# Editing a minibinder against the protease Prp

The starting design is a 72-residue helical minibinder that rests its first and third helices on the ribosomal processing cysteine protease Prp from Acidaminobacter. All structures and binding changes described here are computational predictions, not experimental observations.

Target: MVKARVVWSGSVPILFEIEGHAGQADYGQDVVCAAVSVLGQTALVSLDEIAGIHNLDFTVEEGYLLCRLPMDLSKVQRETARILVESMVLGLRGVAESAPDFVKLFTEEVESDAY

Starting design: QRRKLTLDEVRESARQNILLILIGMGDEEAIKEVLALIERGEFIPYALIPKKPAVEFVNYMADEVLPKRRQQ

Here is the predicted structure of the unmutated complex.
């Protein structure tokens, strides 16, 4: 099971975390894992290259991706990050709907005045 | 083997995961490219796919699936 978790404070993305794998030896599952990986990895790189956020707190290793956005984003960075993360969520939702036995998406809301 | 990827490695890993998707669709040029990456020790599709299963998938497509499709 692959679990994708996206955390928001209003329209401000706080973090996203993708962990696990689709399972053993079923090569159709490897394509699903690759699709989810591309969505998360592209969002992470885009936050740096497109949103200009060069101080992301991130970890990418086997079976795990975490990206935490810094609290001190400019207005333009926050709006660009929102769009990039929403685009990732749109794709993740599509994969989760197409492969519900292998991918599950969780969206969470937190209260924060600092965002 | 587990290790944390740098940002540049994350970018390359995403590209390699796209190649894995193309391989699943039967793209022979993507297979050739990934096999070359494996041979050079540059195959890093990490995040949600462990390296060993990913190598096994590429070899399975190259050795078992695509040759049989050409025969039909």
């Amino acid at each position: 099971m692959v679990k994708a978790r996206v955390v928001w404070s209003g329209s401000v993305p706080i973090l996203f975390e993708i962990e696990g794998h689709a399972g053993q030896a079923d090569y159709g599952q490897d394509v699903v894992c690759a699709a989810v990986s591309v969505l998360g990895q592209t969002a992470l790189v885009s936050l740096d290259e497109i949103a200009g956020i060069h101080n992301l707190d991130f970890t990418v290793e086997e079976g795990y991706l975490l990206c935490r956005l810094p609290m001190d984003l400019s207005k333009v960075q926050r709006e660009t990050a929102r769009i990039l993360v929403e685009s990732m969520v749109l794709g993740l939702r599509g994969v989760a709907e197409s492969a519900p036995d292998f991918v599950k998406l969780f969206t969470e809301e937190v209260e924060s005045d600092a965002y | 083997q587990r290790r944390k990827l740098t940002l540049d490695e994350v970018r390359e890993s995403a590209r390699q995961n796209i190649l894995l998707i193309l391989i699943g669709m039967g793209d022979e040029e993507a297979i050739k490219e990934v096999l070359a990456l494996i041979e050079r020790g540059e195959f890093i599709p990490y995040a949600l796919i462990p390296k060993k299963p990913a190598v096994e998938f590429v070899n399975y497509m190259a050795d078992e699936v695509l040759p049989k499709r050409r025969q039909q």

The binder's opening loop runs beside the target strand around Val60. Its first helix follows the target helix bearing Val38, Gln41 and Val45, while its third reaches target Ser37 and Tyr27.

Each trial edits the baseline, the best design so far. Edited residues belong to the binder, and the residues they touch belong to the target.

## The two helices and a loop between them

What does lysine do in place of Gly41, a loop residue with no lasting target contact?

Result: Predicted affinity rises, and Lys41 joins the baseline. It makes no lasting contact either, so the interface does not explain the gain.

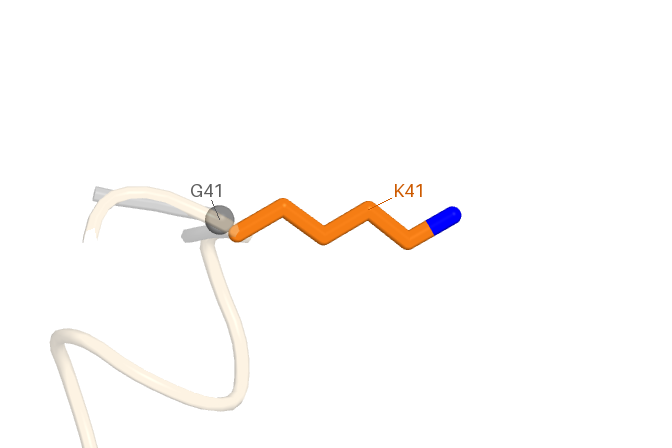
Lysine in place of Gly41, with no target residue near enough to draw; close-ups show old side chains gray, new ones orange and target residues blue. Here and below, any dashes link polar atoms that lie close in one sampled model; the text follows the consensus of the predictions, so the two can differ.

What about phenylalanine in place of Ala14, which sits against Gln41 and hydrogen-bonds to it through the backbone?

Result: The modelled interaction gets much weaker, so Ala14 stays. The ring touches Val38 and Gln41, but the hydrogen bond disappears, and binder Leu7 and Val10 leave Val45. The bulk probably pries the helices apart.

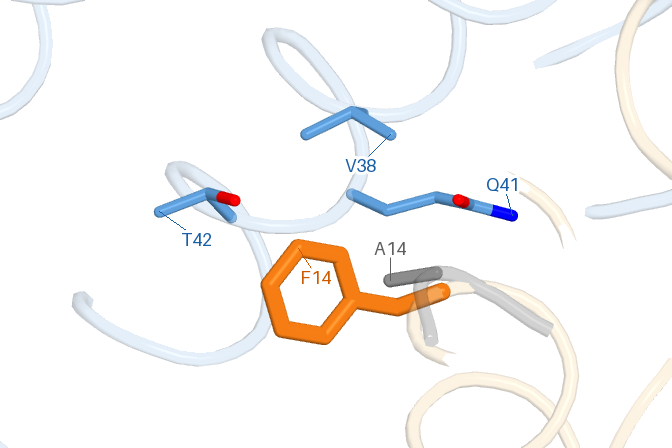
Phenylalanine in place of Ala14, with target Val38, Gln41 and Thr42.

How do tyrosine in place of Leu48, leucine in place of Ile49 and methionine in place of Phe57 fare? Leu48 nestles among residues including target Ile18 and Val36, with a backbone hydrogen bond to Ser37. Ile49 touches Cys33 and Ala34, and Phe57 meets Tyr27 and Asp30.

Result: The variant ranks lower and is dropped. Tyr48 spreads further but lacks the Ser37 bond, Leu49 moves to Asp30, and Met57 keeps the same partners. Binder Tyr46 also loses its backbone bond to Gln41. Wider contact may not repay the lost bonds, though no edit is isolated.

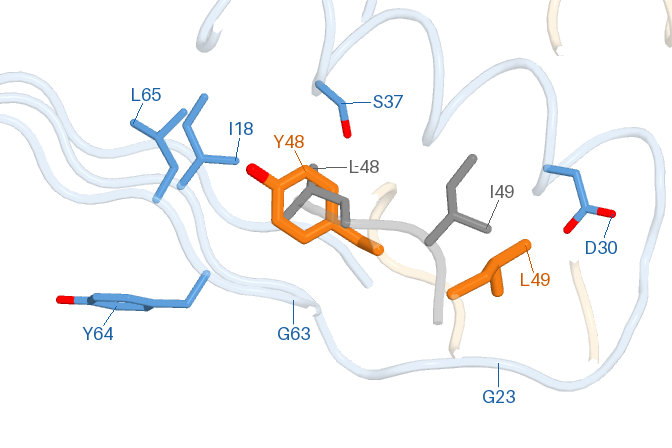
Tyrosine in place of Leu48 and leucine in place of Ile49, with target residues including Ile18, Asp30, Ser37 and Tyr64.

What follows from glutamine in place of Arg11, methionine in place of Asn17 and leucine in place of Phe57? Arg11 leans on Val45 and forms a salt bridge with Glu49, Asn17 touches Ala34 and hydrogen-bonds to Gln41, and Phe57 meets Tyr27 and Asp30.

Result: Predicted affinity falls sharply, and the baseline stands. No reliable binding arrangement emerges. Removing a charge pair and a polar partner for Gln41 is a plausible cause, but the effects cannot be separated.

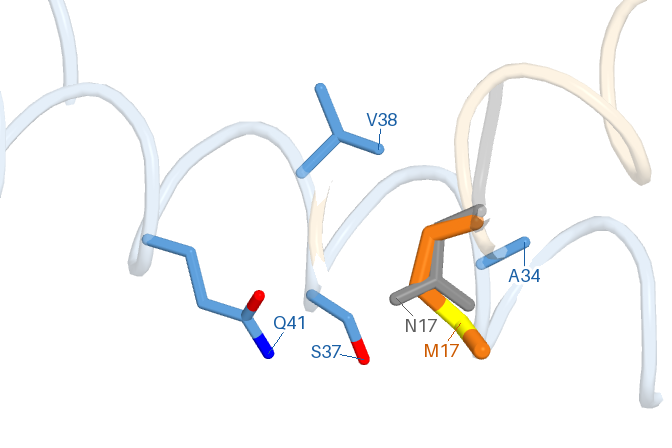
Methionine in place of Asn17, with target Ala34, Ser37, Val38 and Gln41.

And proline in place of Ala14, leucine in place of Ile18 and glycine in place of Tyr60? The old residues touch Gln41, Val38 and Tyr27, respectively.

Result: This set greatly underperforms in silico and is discarded, its placement uncertain. Proline and glycine both tend to destabilize helices, which may contribute.

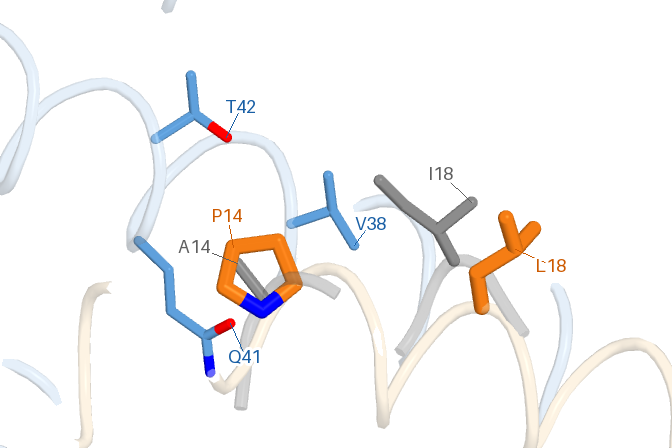
Proline in place of Ala14 and leucine in place of Ile18, with target Val38, Gln41 and Thr42.

## The patch near Phe58 and the adjoining strand

What happens with phenylalanine in place of Leu7, alanine in place of Pro50 and arginine in place of Pro53? Leu7 lies against Val45, Asp48 and Phe58. Pro50 only grazes His21 and Glu62, and Pro53 brushes Asp30.

Result: The combination is expected to enhance affinity and becomes the baseline. Phe7 adds Leu44 to its partners, Ala50 skims Val38 and Thr42, and Arg53 finds no regular partner. The binder repositions, bringing its Phe43 onto target Glu49 and Ile50 and its Ile21 onto Val38, while its Val10 leaves Leu44 and Val45. A fuller hydrophobic patch or a proline-free stretch of helix could be responsible.

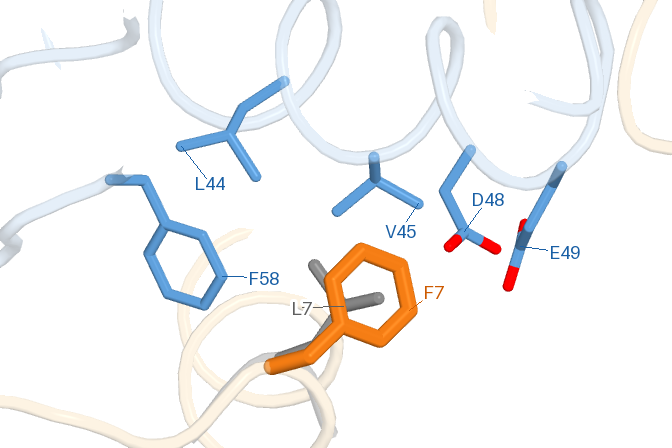
Phenylalanine in place of Leu7, with target Leu44, Val45, Asp48, Glu49 and Phe58.

How does tryptophan do in place of Glu64, a third-helix residue without sustained target contact?

Result: It ranks far lower, and Glu64 remains. Trp64 does not engage the target, yet the binder shifts, regaining some starting contacts and losing those just gained by its Ile21 and Phe43. The effect appears indirect.

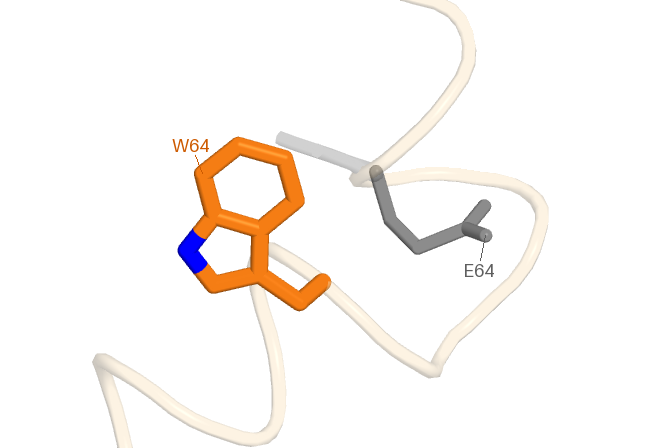
Tryptophan in place of Glu64, with the old binder laid onto the new pose and no target residue near enough to draw.

What of tryptophan in place of Arg3, tyrosine in place of Lys4 and isoleucine in place of Ala50? Arg3 brushes Val60 and Glu61, Lys4 rests on Thr59 and Glu61, and Ala50 skims Val38 and Thr42.

Result: These edits are expected to reduce affinity greatly, and none is kept. Both rings merely graze Val60, while Ile50 meets His21 and Glu62. The binder moves, breaking backbone bonds from its Leu5 to Val60 and its Ala14 to Gln41. Those losses may matter, as may removing positive charge near Glu61.

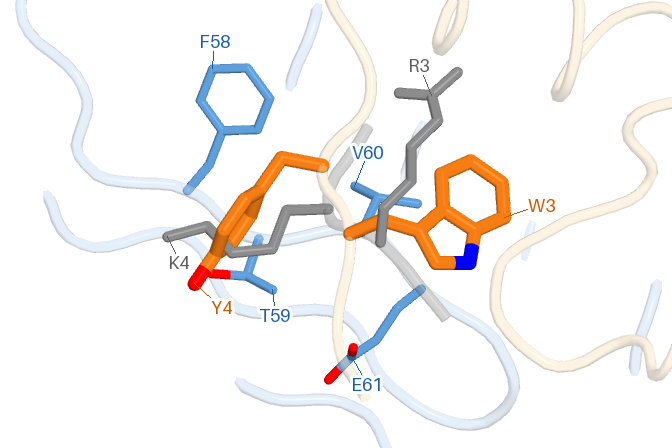
Tyrosine in place of Lys4 and tryptophan in place of Arg3, with target Phe58, Thr59, Val60 and Glu61.

What changes with methionine in place of Leu5, which lies against Val60 and pairs with it backbone to backbone?

Result: The modelled interaction gets stronger, and Met5 is carried forward. Both interactions persist. The flexible side chain may fit Val60 better, though the contacts reveal no difference.

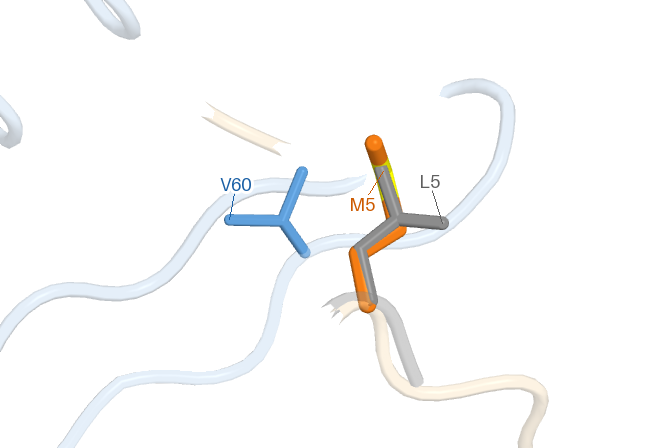
Methionine in place of Leu5, with target Val60.

## Along the target helix and toward Phe102

How does glycine fare in place of Ala54, which tucks against Ala35, Val38 and Leu39?

Result: Predicted affinity falls steeply, so alanine stays. The complex cannot be modelled with confidence. Losing the methyl group probably leaves a gap and loosens the helix.

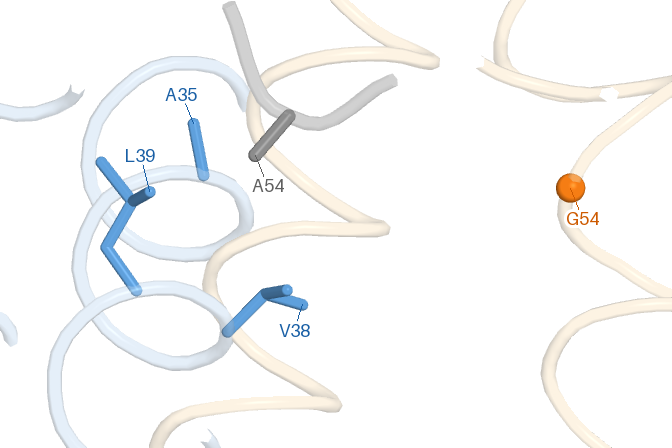
Glycine in place of Ala54, laid onto the earlier design's pose, with target Ala35, Val38 and Leu39.

What about leucine in place of Arg69, which has no persistent target contact in this baseline?

Result: Leu69 ranks far lower and is set aside. No dependable pose is found, and the contacts offer no explanation.

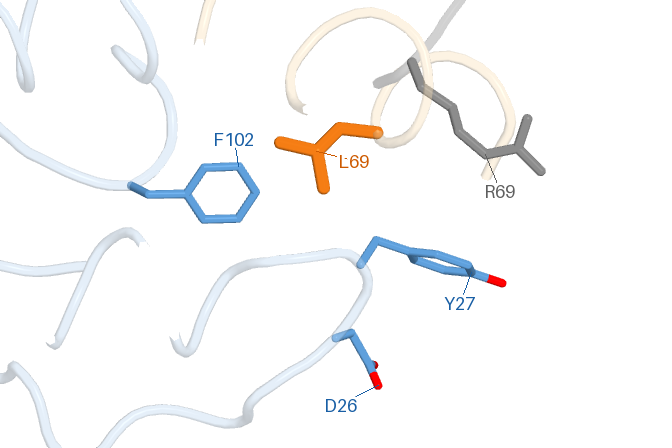
Leucine in place of Arg69, with target Asp26, Tyr27 and Phe102.

What comes of lysine in place of Arg2, glutamine in place of Lys51 and valine in place of Pro67? Arg2 rests on Glu61 and Pro67 on Phe102, while Lys51 touches Leu39 and Ser87, hydrogen-bonding to the latter.

Result: Predicted affinity is about level, and the baseline stays. Lys2 only brushes Glu61 and Glu62, Gln51 keeps its neighbors without the bond, and Val67 loses Phe102. Binder Leu66 also leaves Gly28 and Phe102. These contacts may be minor, or the edits may offset one another.

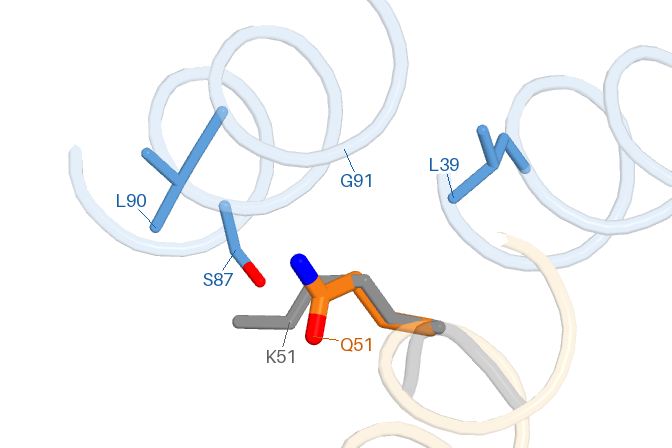
Glutamine in place of Lys51, with target Leu39, Ser87, Leu90 and Gly91.

What does tyrosine do in place of Arg11, the partner of Val45 and Glu49?

Result: The modelled interaction gets far weaker, and Arg11 is retained. Tyrosine still touches Val45 but cannot form the salt bridge. As glutamine also featured in a much poorer variant, the charge likely matters.

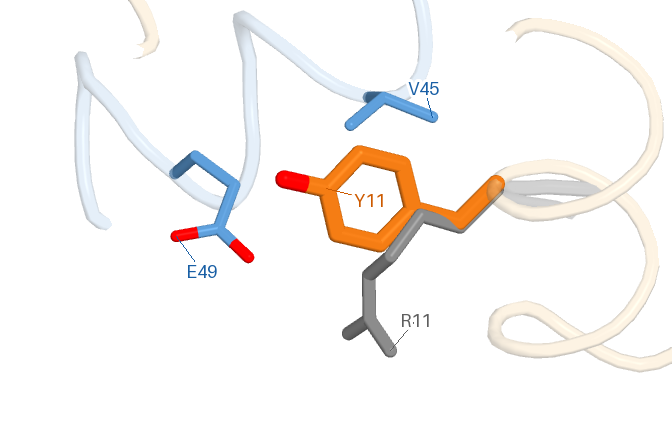
Tyrosine in place of Arg11, with target Val45 and Glu49.

And proline in place of Phe7, which covers Leu44, Val45, Asp48 and Phe58?

Result: Proline underperforms by a wide margin in silico, so Phe7 stays. No trustworthy pose remains. Proline probably cannot fill a patch that leucine and phenylalanine both reach.

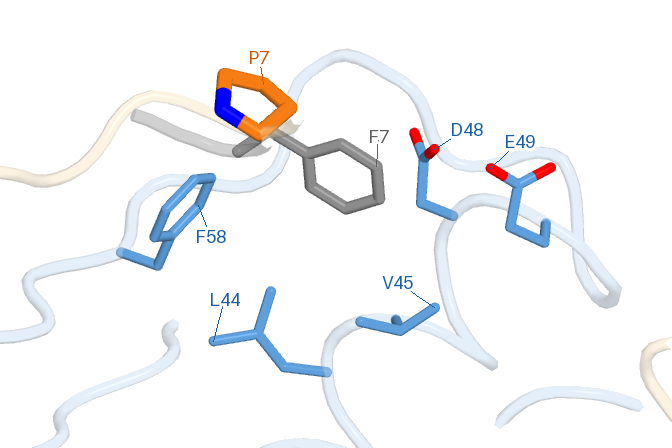
Proline in place of Phe7, with target Leu44, Val45, Asp48, Glu49 and Phe58.

How do tyrosine in place of Met61 and methionine in place of Ala62 fare? Met61 touches Val31, while Ala62 has no regular partner.

Result: Predicted affinity rises, and both enter the baseline. Tyr61 lies against Gly28 and Val31 and hydrogen-bonds to the Gly28 backbone, while Met62 reaches Ala99 and Phe102. Binder Val65 leaves Tyr27, and binder Leu66 leaves Gly28 and Phe102. The new bond and hydrophobic reach plausibly outweigh those losses, though neither edit is tested alone.

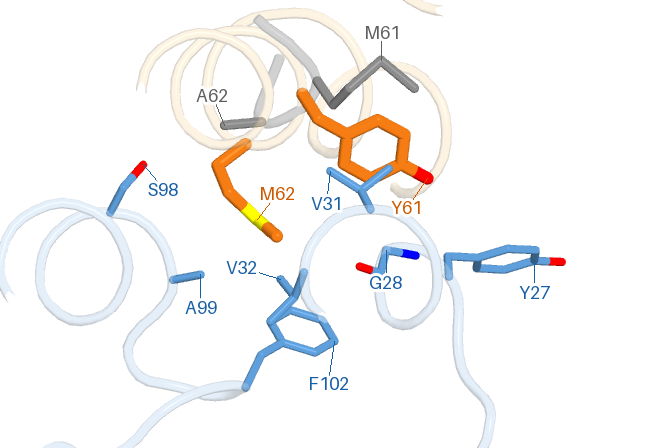
Tyrosine in place of Met61 and methionine in place of Ala62, with target residues including Gly28, Val31, Ala99 and Phe102.

What happens with isoleucine in place of Ala54, the neighbor of Ala35, Val38 and Leu39?

Result: It is expected to reduce affinity markedly and is not kept. Ile54 loses Leu39, and despite gains elsewhere, binder Phe43 leaves Ile50 and binder Lys51 no longer rests against Ser87. Taken with the glycine trial, this suggests a space sized for a methyl group.

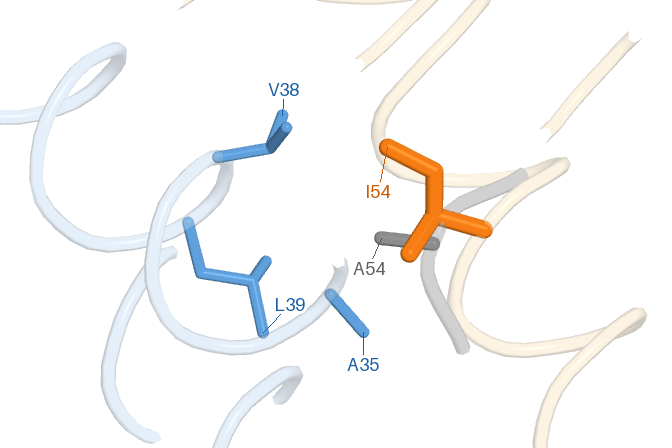
Isoleucine in place of Ala54, with target Ala35, Val38 and Leu39.

What does glutamine alone do in place of Lys51, which touches Leu39 and hydrogen-bonds to Ser87?

Result: The design ranks about the same, and Lys51 remains. Glutamine keeps Leu39 and, this time, the hydrogen bond, suggesting that charge is dispensable here.

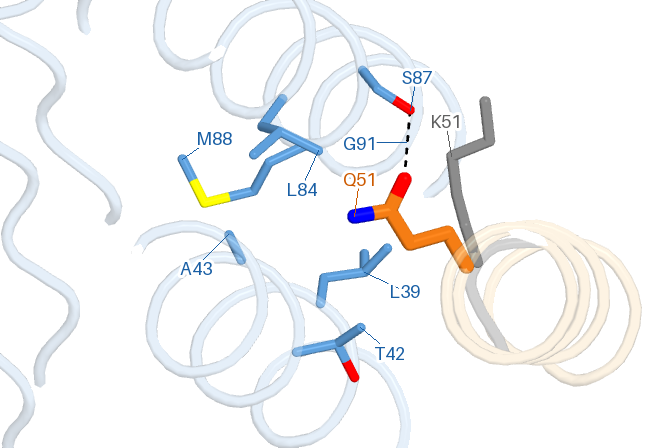
Glutamine in place of Lys51, with target residues including Leu39, Thr42, Ser87 and Gly91.

## What Prp wants from a binder

The best design carries Met5, Phe7, Lys41, Ala50, Arg53, Tyr61 and Met62. It ranks far higher than the start, with a confidently predicted interface.

Final design: QRRKMTFDEVRESARQNILLILIGMGDEEAIKEVLALIERKEFIPYALIAKKRAVEFVNYYMDEVLPKRRQQ

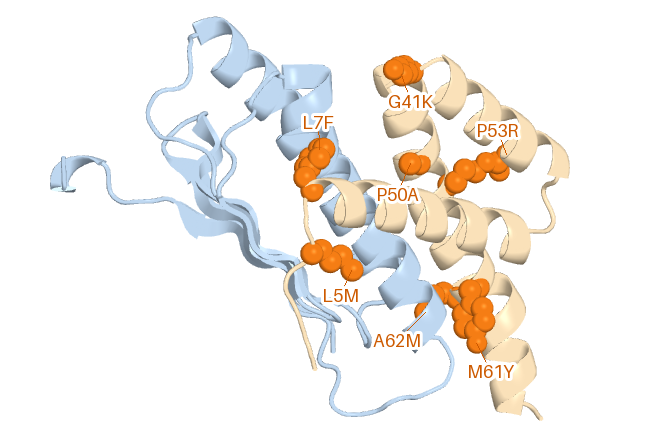
The final complex, with the target pale blue, the binder pale orange and side chains that differ from the start as orange spheres.

Along the binder's opening loop and first helix, the predictions favor methionine at 5, pairing by its backbone with target Val60, and a large hydrophobic residue at 7 beside target Phe58. They favor arginine at 11 for target Glu49 and a small residue at 14, with binder Ser13 and Asn17 hydrogen-bonding to target Gln41.

On the third helix, they favor alanine at 54 and accept lysine or glutamine at 51, facing target Ser87. Tyrosine at 61 and methionine at 62, as a pair, suit the surface spanning target Gly28, Val31 and Phe102.

They disfavor bulk at 14 or 54, glycine at 54, proline at 7 and loss of the charge at 11. Hydrophobic replacements for binder Glu64 and Arg69 also fare poorly in the models, so a residue without an evident contact is not necessarily free to change.